# Tuning a minibinder against Regulatory protein C

Regulatory protein C is a bacterial protein from the Enterobacterales. The site of interest combines a stretch of beta strand with the helices beside it, and our binder is a 93-residue miniprotein.

Target sequence: MIQNHIKNMTPEICKASRALVNLTQKELALMAGIATPTIADFERGARKPHGNNLRSIIIAFENKGLDFVEEGGEIIGIFIRRKNVRAEESIDLSGH

Starting binder: PSSEEKAQAILDVFKEEFREPMAKFPVDITILIVKDGDKEWAALEFVLVDGDDEYTQVFRYNLGNSLEELIRQAKRRAGIALDILDRAIAAAQ

Predicted structure:
Amino acid sequence: MIQNHIKNMTPEICKASRALVNLTQKELALMAGIATPTIADFERGARKPHGNNLRSIIIAFENKGLDFVEEGGEIIGIFIRRKNVRAEESIDLSGH
Amino acid sequence: PSSEEKAQAILDVFKEEFREPMAKFPVDITILIVKDGDKEWAALEFVLVDGDDEYTQVFRYNLGNSLEELIRQAKRRAGIALDILDRAIAAAQ
Repeated sequence: MIQNHIKNMTPEICKASRALVNLTQKELALMAGIATPTIADFERGARKPHGNNLRSIIIAFENKGLDFVEEGGEIIGIFIRRKNVRAEESIDLSGH
Repeated sequence: PSSEEKAQAILDVFKEEFREPMAKFPVDITILIVKDGDKEWAALEFVLVDGDDEYTQVFRYNLGNSLEELIRQAKRRAGIALDILDRAIAAAQ
């Protein structure tokens, strides 16, 4: 379910979310259907994401497995579940 | 109180509220202070490992808030974090 209660995303949350799911600004922009300069402007605080742009950004992050924790329309936290990296490294490739 | 004292208070709240999960699972709770011009904020990161799964939650705090307010926020958010964790572990079983 899309989180329709979220009314705002801060630059810091957008940057942190991209890092957690390993997306560049360009990749986030492509996934959200937004111009890359628009994402860059959001992250430096020159613009605020609103309406459809905000929804598209949230959906892009959710498609990468990230859930936002919301309180009063604001994002207060981020949740993600991943497979254990140590276990994967042990099974897959321990060397170079 | 300094930014460091505020961050430590937030961390202490989370460690106390997570005492029981920390006894059962590998858990790492850390906090980082970030300065951005005149603003200071903290990022508290919680990582819990349960078998092949790793659960990460990150909460941000505006260190411009009073210590009393930050402690209230930390207690509330630790409760939210525990609820999210409990539901996620149950769903994986």

The binder's third strand pairs with the target through backbone hydrogen bonds, joining binder Glu54, Thr56 and Val58 to target Arg82, Ile80 and Ile78, respectively. Its second helix rests against target Val69, Glu71, Ile76 and Phe79.

None of these binders has been made or tested; structures and binding effects alike are computed. A script picks the replacements, always in the binder, and each mutant is compared with the best design so far, called the reference.

## 1. Positions 52 and 77

With glutamate in place of Asp52 and phenylalanine in place of Arg77, predicted binding trails that of the starting reference. Originally, Asp52 makes a backbone hydrogen bond from a loop to target Asn84, while Arg77, on the second helix, leans on target Ile76. The mutant cannot be placed reliably, so its contacts are unknown.

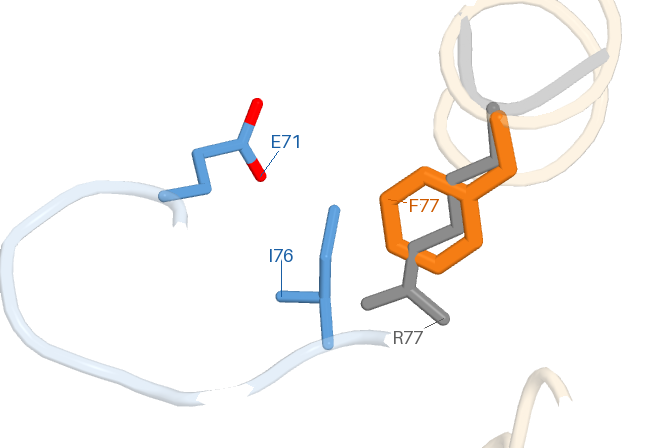
Phenylalanine in place of Arg77, overlaid on the earlier pose, with the old side chain gray, the new one orange, and target Glu71 and Ile76 blue. Only one of the repeated predictions is pictured each time, with dashes for its possible hydrogen bonds; the text goes by what most predictions agree on, which may be fewer bonds.

## 2. Position 77

With lysine in place of Arg77, the binder is expected to rank below the reference. The new pose is too uncertain to show what becomes of the contact with target Ile76. Since lysine keeps the positive charge, arginine's reach or broad, flat tip may be what matters.

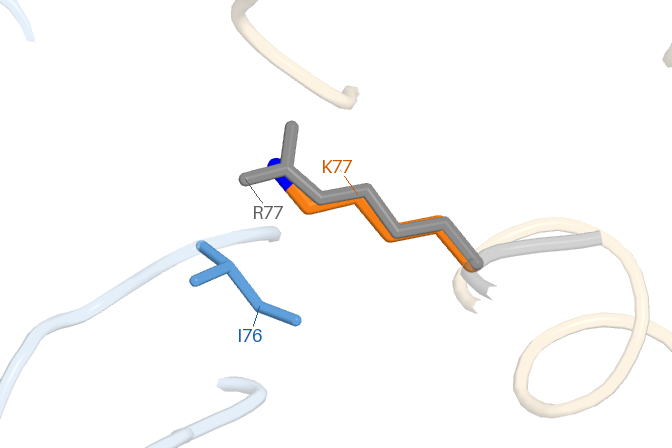
Lysine in place of Arg77, overlaid on the earlier pose beside target Ile76.

## 3. Positions 52 and 77

The computed effect of threonine in place of Asp52 and lysine in place of Arg77 is detrimental to binding. No dependable structure shows whether the contacts with target Asn84 and Ile76 survive. Lysine is unfavorable alone, and threonine evidently fails to rescue it.

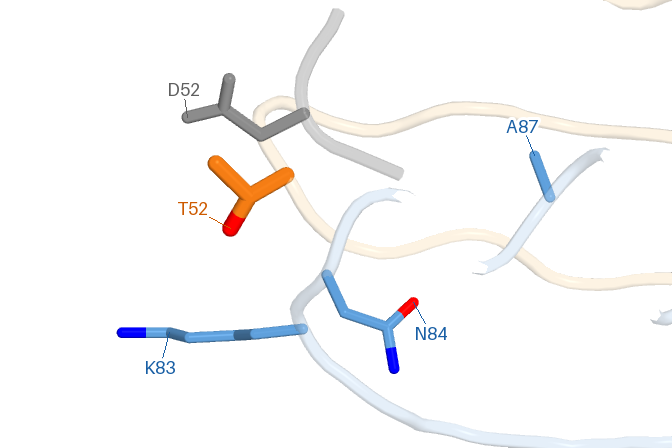
Threonine in place of Asp52, with target Lys83, Asn84 and Ala87.

## 4. Positions 55 and 58

Given arginine in place of Tyr55 and phenylalanine in place of Val58, modelled binding falls short of the reference's. Tyr55 normally lies against target Phe79 and Arg81, and Val58 pairs with target Ile78. Charge repulsion from Arg81 or crowding along the strand could be responsible, but the mutant's pose is too doubtful to tell.

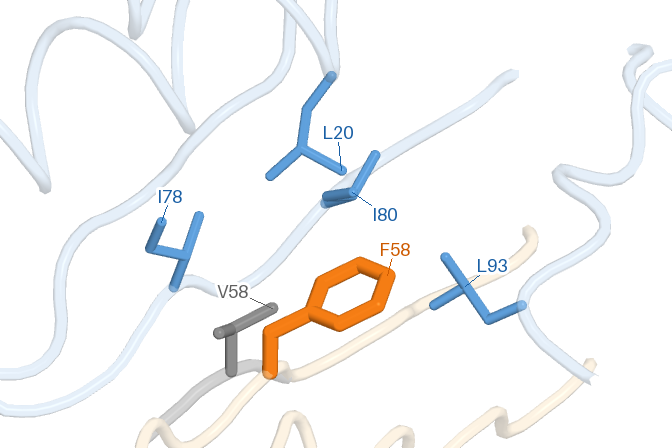
Phenylalanine in place of Val58, with target Leu20, Ile78, Ile80 and Leu93.

## 5. Positions 54 and 77

With tyrosine in place of Glu54 and phenylalanine in place of Arg77, the binder is predicted to rank below the reference. The original residues meet target Arg82 and Ile76, respectively; their replacements cannot be located with confidence. Every mutant lacking Arg77 has fared worse, and the starting design remains the reference.

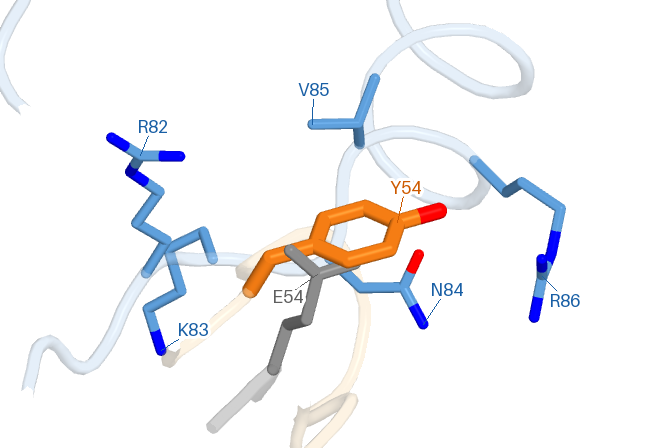
Tyrosine in place of Glu54, overlaid on the earlier pose near target Arg82 through Arg86.

## 6. Positions 32 and 43

The predicted effect of glutamate in place of Leu32 and leucine in place of Ala43 is strongly favorable to binding. These positions, on the first and second strands, have no lasting target contact before or after. Elsewhere, binder Asp53 now nestles against target Arg81, binder Thr56 hydrogen-bonds to target Arg82, and binder Val58 presses on target Ile78.

The replacements may act indirectly, adjusting the binder's sheet so that its third strand sits better, though neither can be credited alone. Both carry forward in the new reference.

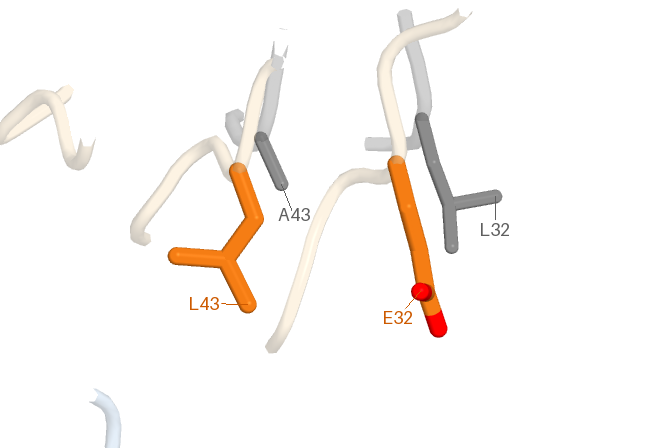
Leucine in place of Ala43 and glutamate in place of Leu32, with no target residue near enough to draw.

## 7. Positions 41 and 45

With phenylalanine in place of Trp41 and lysine in place of Glu45, computed binding surpasses that of the reference. Both sit on the second strand. The smaller ring still rests on target Glu12, while position 45 gives up a faint touch with target Leu20, and binder Thr56 loses its hydrogen bond to target Arg82. These contacts do not explain the gain. Both replacements join the reference.

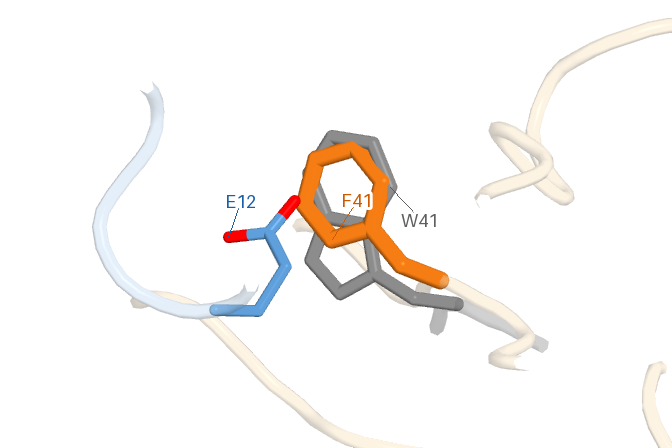
Phenylalanine in place of Trp41, beside target Glu12.

## 8. Positions 34 and 56

With aspartate in place of Val34 and tryptophan in place of Thr56, the binder is expected to rank alongside the reference. On the first strand, Val34 grazes target Glu12, and aspartate grazes target Lys15 as well. Tryptophan keeps the backbone bond to target Ile80 and adds packing against target Leu20 and Arg82. Binder Glu54 and Phe59 also gain contacts.

Placing an acid near target Glu12 might offset the extra packing. Neither replacement is kept.

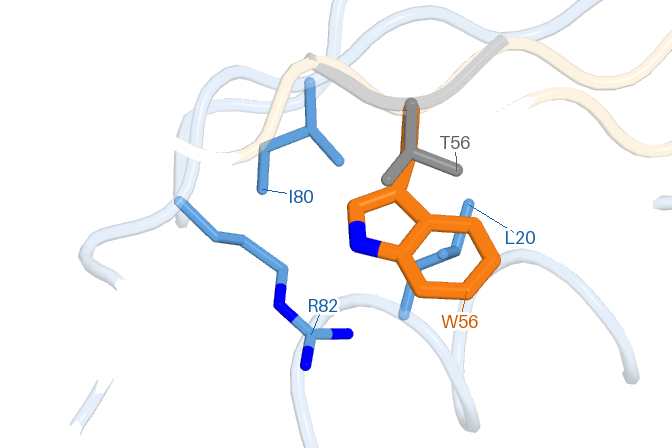
Tryptophan in place of Thr56, with target Leu20, Ile80 and Arg82.

## 9. Positions 54 and 84

The modelled effect of aspartate in place of Glu54 and valine in place of Ile84 is weaker binding. In the reference, Glu54 has both a backbone bond and a salt bridge to target Arg82. The shorter aspartate keeps the bond, loses the bridge and leans on target Asn84. On the second helix, valine meets target Phe79 as isoleucine does. Each side chain loses a carbon, and either could fit less snugly.

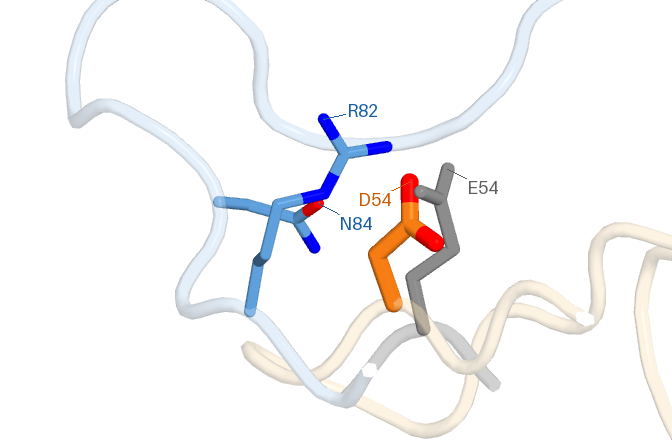
Aspartate in place of Glu54, with target Arg82 and Asn84.

## 10. Positions 55 and 58

With glutamine in place of Tyr55 and methionine in place of Val58, predicted binding lags far behind the reference's. Where tyrosine lies against target Phe79 and Arg81, glutamine only brushes target Ile80 and Arg81. Methionine retains valine's contacts with target Ile78 and also reaches target Ala16. Packing is lost between binder Arg60 and target Glu12, and between binder Ala88 and target Phe79.

Losing the ring is a plausible cause, since its flat face suits both phenylalanine and arginine neighbors, but methionine could also disturb the fit.

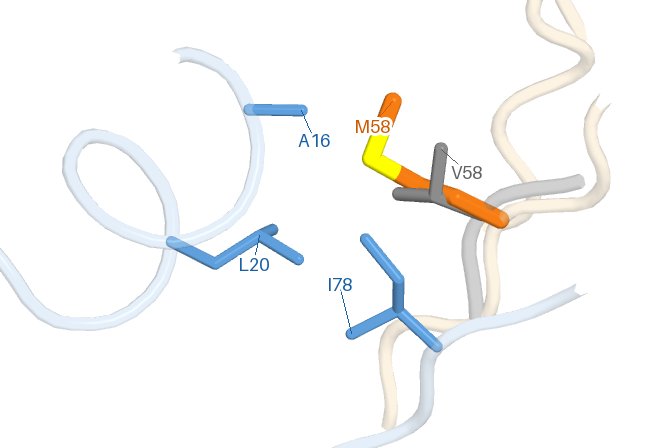
Methionine in place of Val58, with target Ala16, Leu20 and Ile78.

## 11. Position 36

With arginine in place of Asp36, the binder is predicted to rank above the reference. Aspartate, on the first strand, holds a negative charge close to the similarly charged target Glu12. Arginine instead forms a salt bridge with it and rests against target Pro11. Farther away, binder Phe59 gains contact with target Val69.

Turning repulsion into attraction probably explains the benefit of this lone replacement. The mutant becomes the reference.

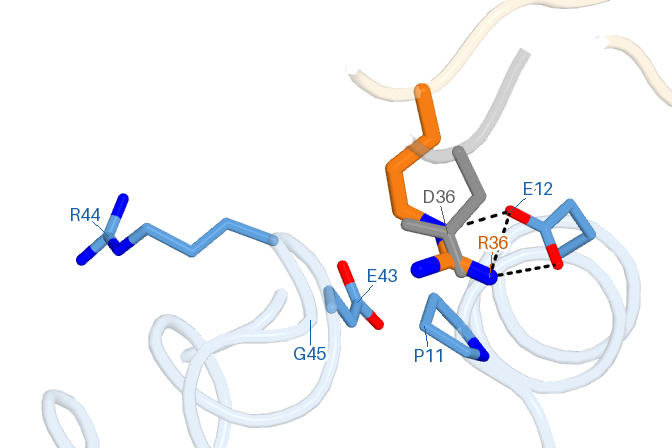
Arginine in place of Asp36, with target Pro11, Glu12, Glu43, Arg44 and Gly45.

## 12. Positions 36 and 88

The computed effect of asparagine in place of Arg36 and arginine in place of Ala88 is unfavorable to binding. Neutral asparagine loses the salt bridge and merely skims target Pro11, Glu12, Arg44 and Gly45. On the second helix, Arg88 keeps alanine's contact with target Phe79 and adds a salt bridge to target Asp67. Binder Phe59 slips off target Val69. The new bridge seems unable to make up for losing Arg36.

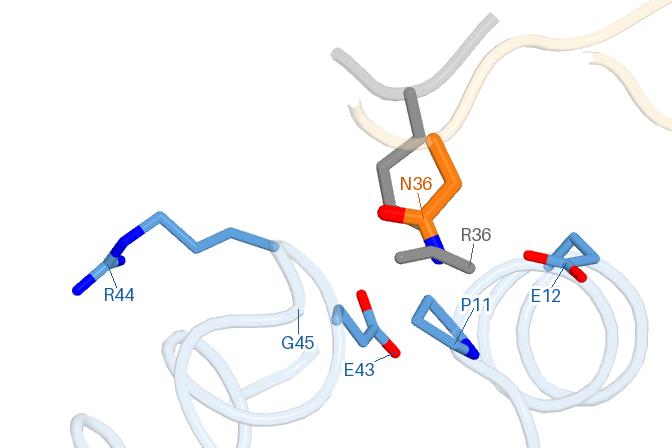
Asparagine in place of Arg36, with target Pro11, Glu12, Glu43, Arg44 and Gly45.

## 13. Positions 52 and 92

With glutamate in place of Asp52 and glutamine in place of Ala92, modelled binding resembles that of the reference. The loop keeps its bond to target Asn84, which uses only backbone atoms. At the end of the second helix, glutamine turns alanine's glancing contact with target Arg81 into packing and a hydrogen bond. Such a bond may gain little over bonding to water. The reference stands.

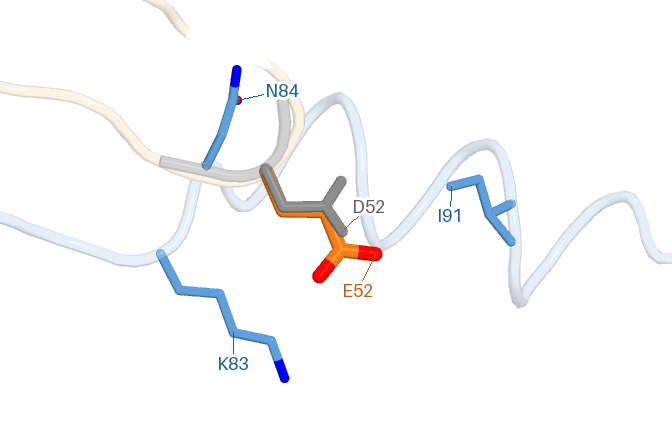
Glutamate in place of Asp52, with target Lys83, Asn84 and Ile91.

## 14. Position 59

With glutamate in place of Phe59, the binder is expected to rank below the reference. From the third strand, phenylalanine covers target Val69, Ile76 and Gly77, whereas glutamate scarcely reaches Ile76 and Gly77. Binder Arg77 gains a salt bridge to target Glu71, but binder Arg60 loses its packing on target Glu12. The nonpolar patch probably suits an aromatic ring better than a charge that needs water around it.

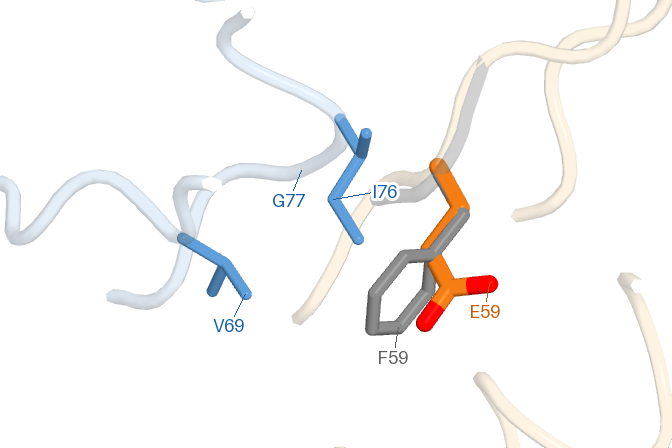
Glutamate in place of Phe59, with target Val69, Ile76 and Gly77.

## 15. Positions 54 and 56

The predicted effect of isoleucine in place of Glu54 and tryptophan in place of Thr56 is detrimental to binding. Backbone pairing survives at both positions. Isoleucine gives up the salt bridge to target Arg82 and touches target Asn84, while tryptophan spreads over target Leu20, Ile80 and Arg82. Tryptophan also appears in the neutral mutant 8, which casts suspicion on isoleucine, although other differences prevent a clean comparison.

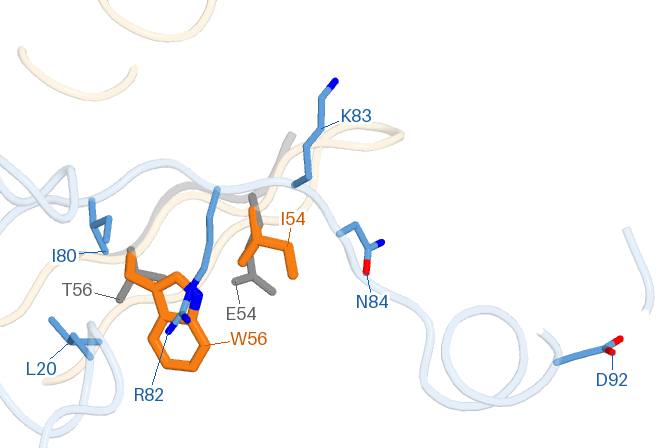
Tryptophan in place of Thr56 and isoleucine in place of Glu54, with target residues including Leu20, Ile80, Arg82 and Asn84.

## 16. Positions 53 and 54

With glutamate in place of Asp53 and glutamine in place of Glu54, computed binding is about level with the reference's. Position 53, at the start of the third strand, keeps its salt bridge to target Arg81 but loses that to target Lys83. Glutamine retains only the backbone bond to target Arg82. The lost bridges appear dispensable here, so losing the Arg82 bridge may not by itself explain mutants 9 and 15. The reference is unchanged.

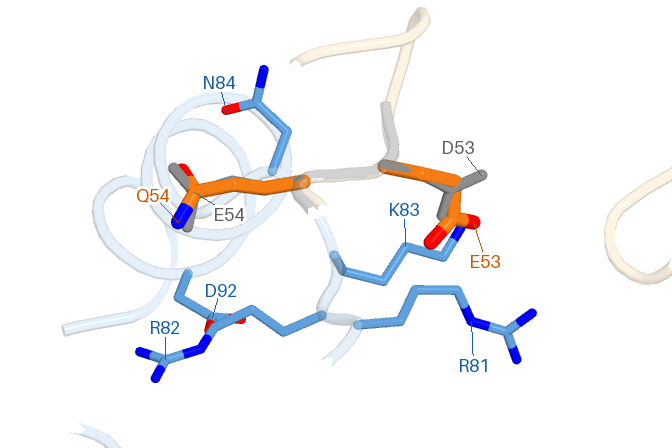
Glutamine in place of Glu54 and glutamate in place of Asp53, with target Arg81 through Asn84 and Asp92.

## The final design

The best design is mutant 11, which carries Glu32, Arg36, Phe41, Leu43 and Lys45 and is predicted to bind far better than the start.

Final binder: PSSEEKAQAILDVFKEEFREPMAKFPVDITIEIVKRGDKEFALLKFVLVDGDDEYTQVFRYNLGNSLEELIRQAKRRAGIALDILDRAIAAAQ

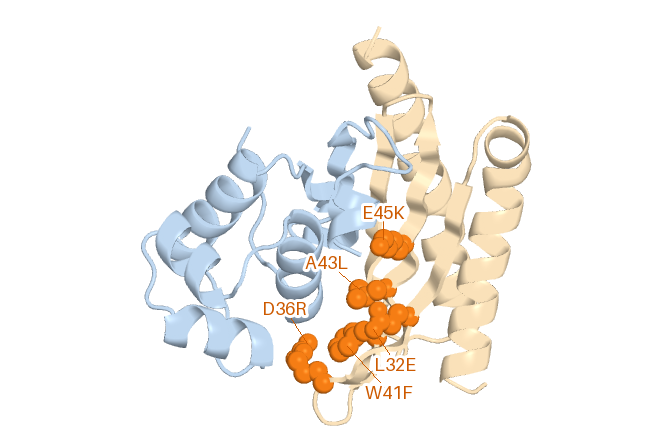
The whole final complex, with the target pale blue, the binder pale orange, and side chains that differ from the start as orange spheres.

## What this target wants

The predictions favor a binder strand paired with the target's backbone from Ile76 to Arg82. Along it, they favor aromatic side chains: Phe59 over target Val69, Ile76 and Gly77, and probably Tyr55 against target Phe79 and Arg81, although Tyr55 only ever changes together with Val58. Binder Arg60, never varied, forms salt bridges with target Glu12 and Glu74.

Around that strand, the favored binder has arginine at 36 facing target Glu12, arginine at 77 against target Ile76, and nonpolar Ile84 and Ala88 on target Phe79. Glu32 with Leu43, and Phe41 with Lys45, are favored as pairs, the former strongly despite making no steady target contact.

The predictions argue against acids at binder positions 36 and 59, and against replacing Arg77, even with lysine. Positions 52 to 54 appear to tolerate some similar polar residues, with glutamate or glutamine the safer choices at 54. Extra contacts from larger side chains at 56, 88 or 92 bring no predicted gain in the combinations tried.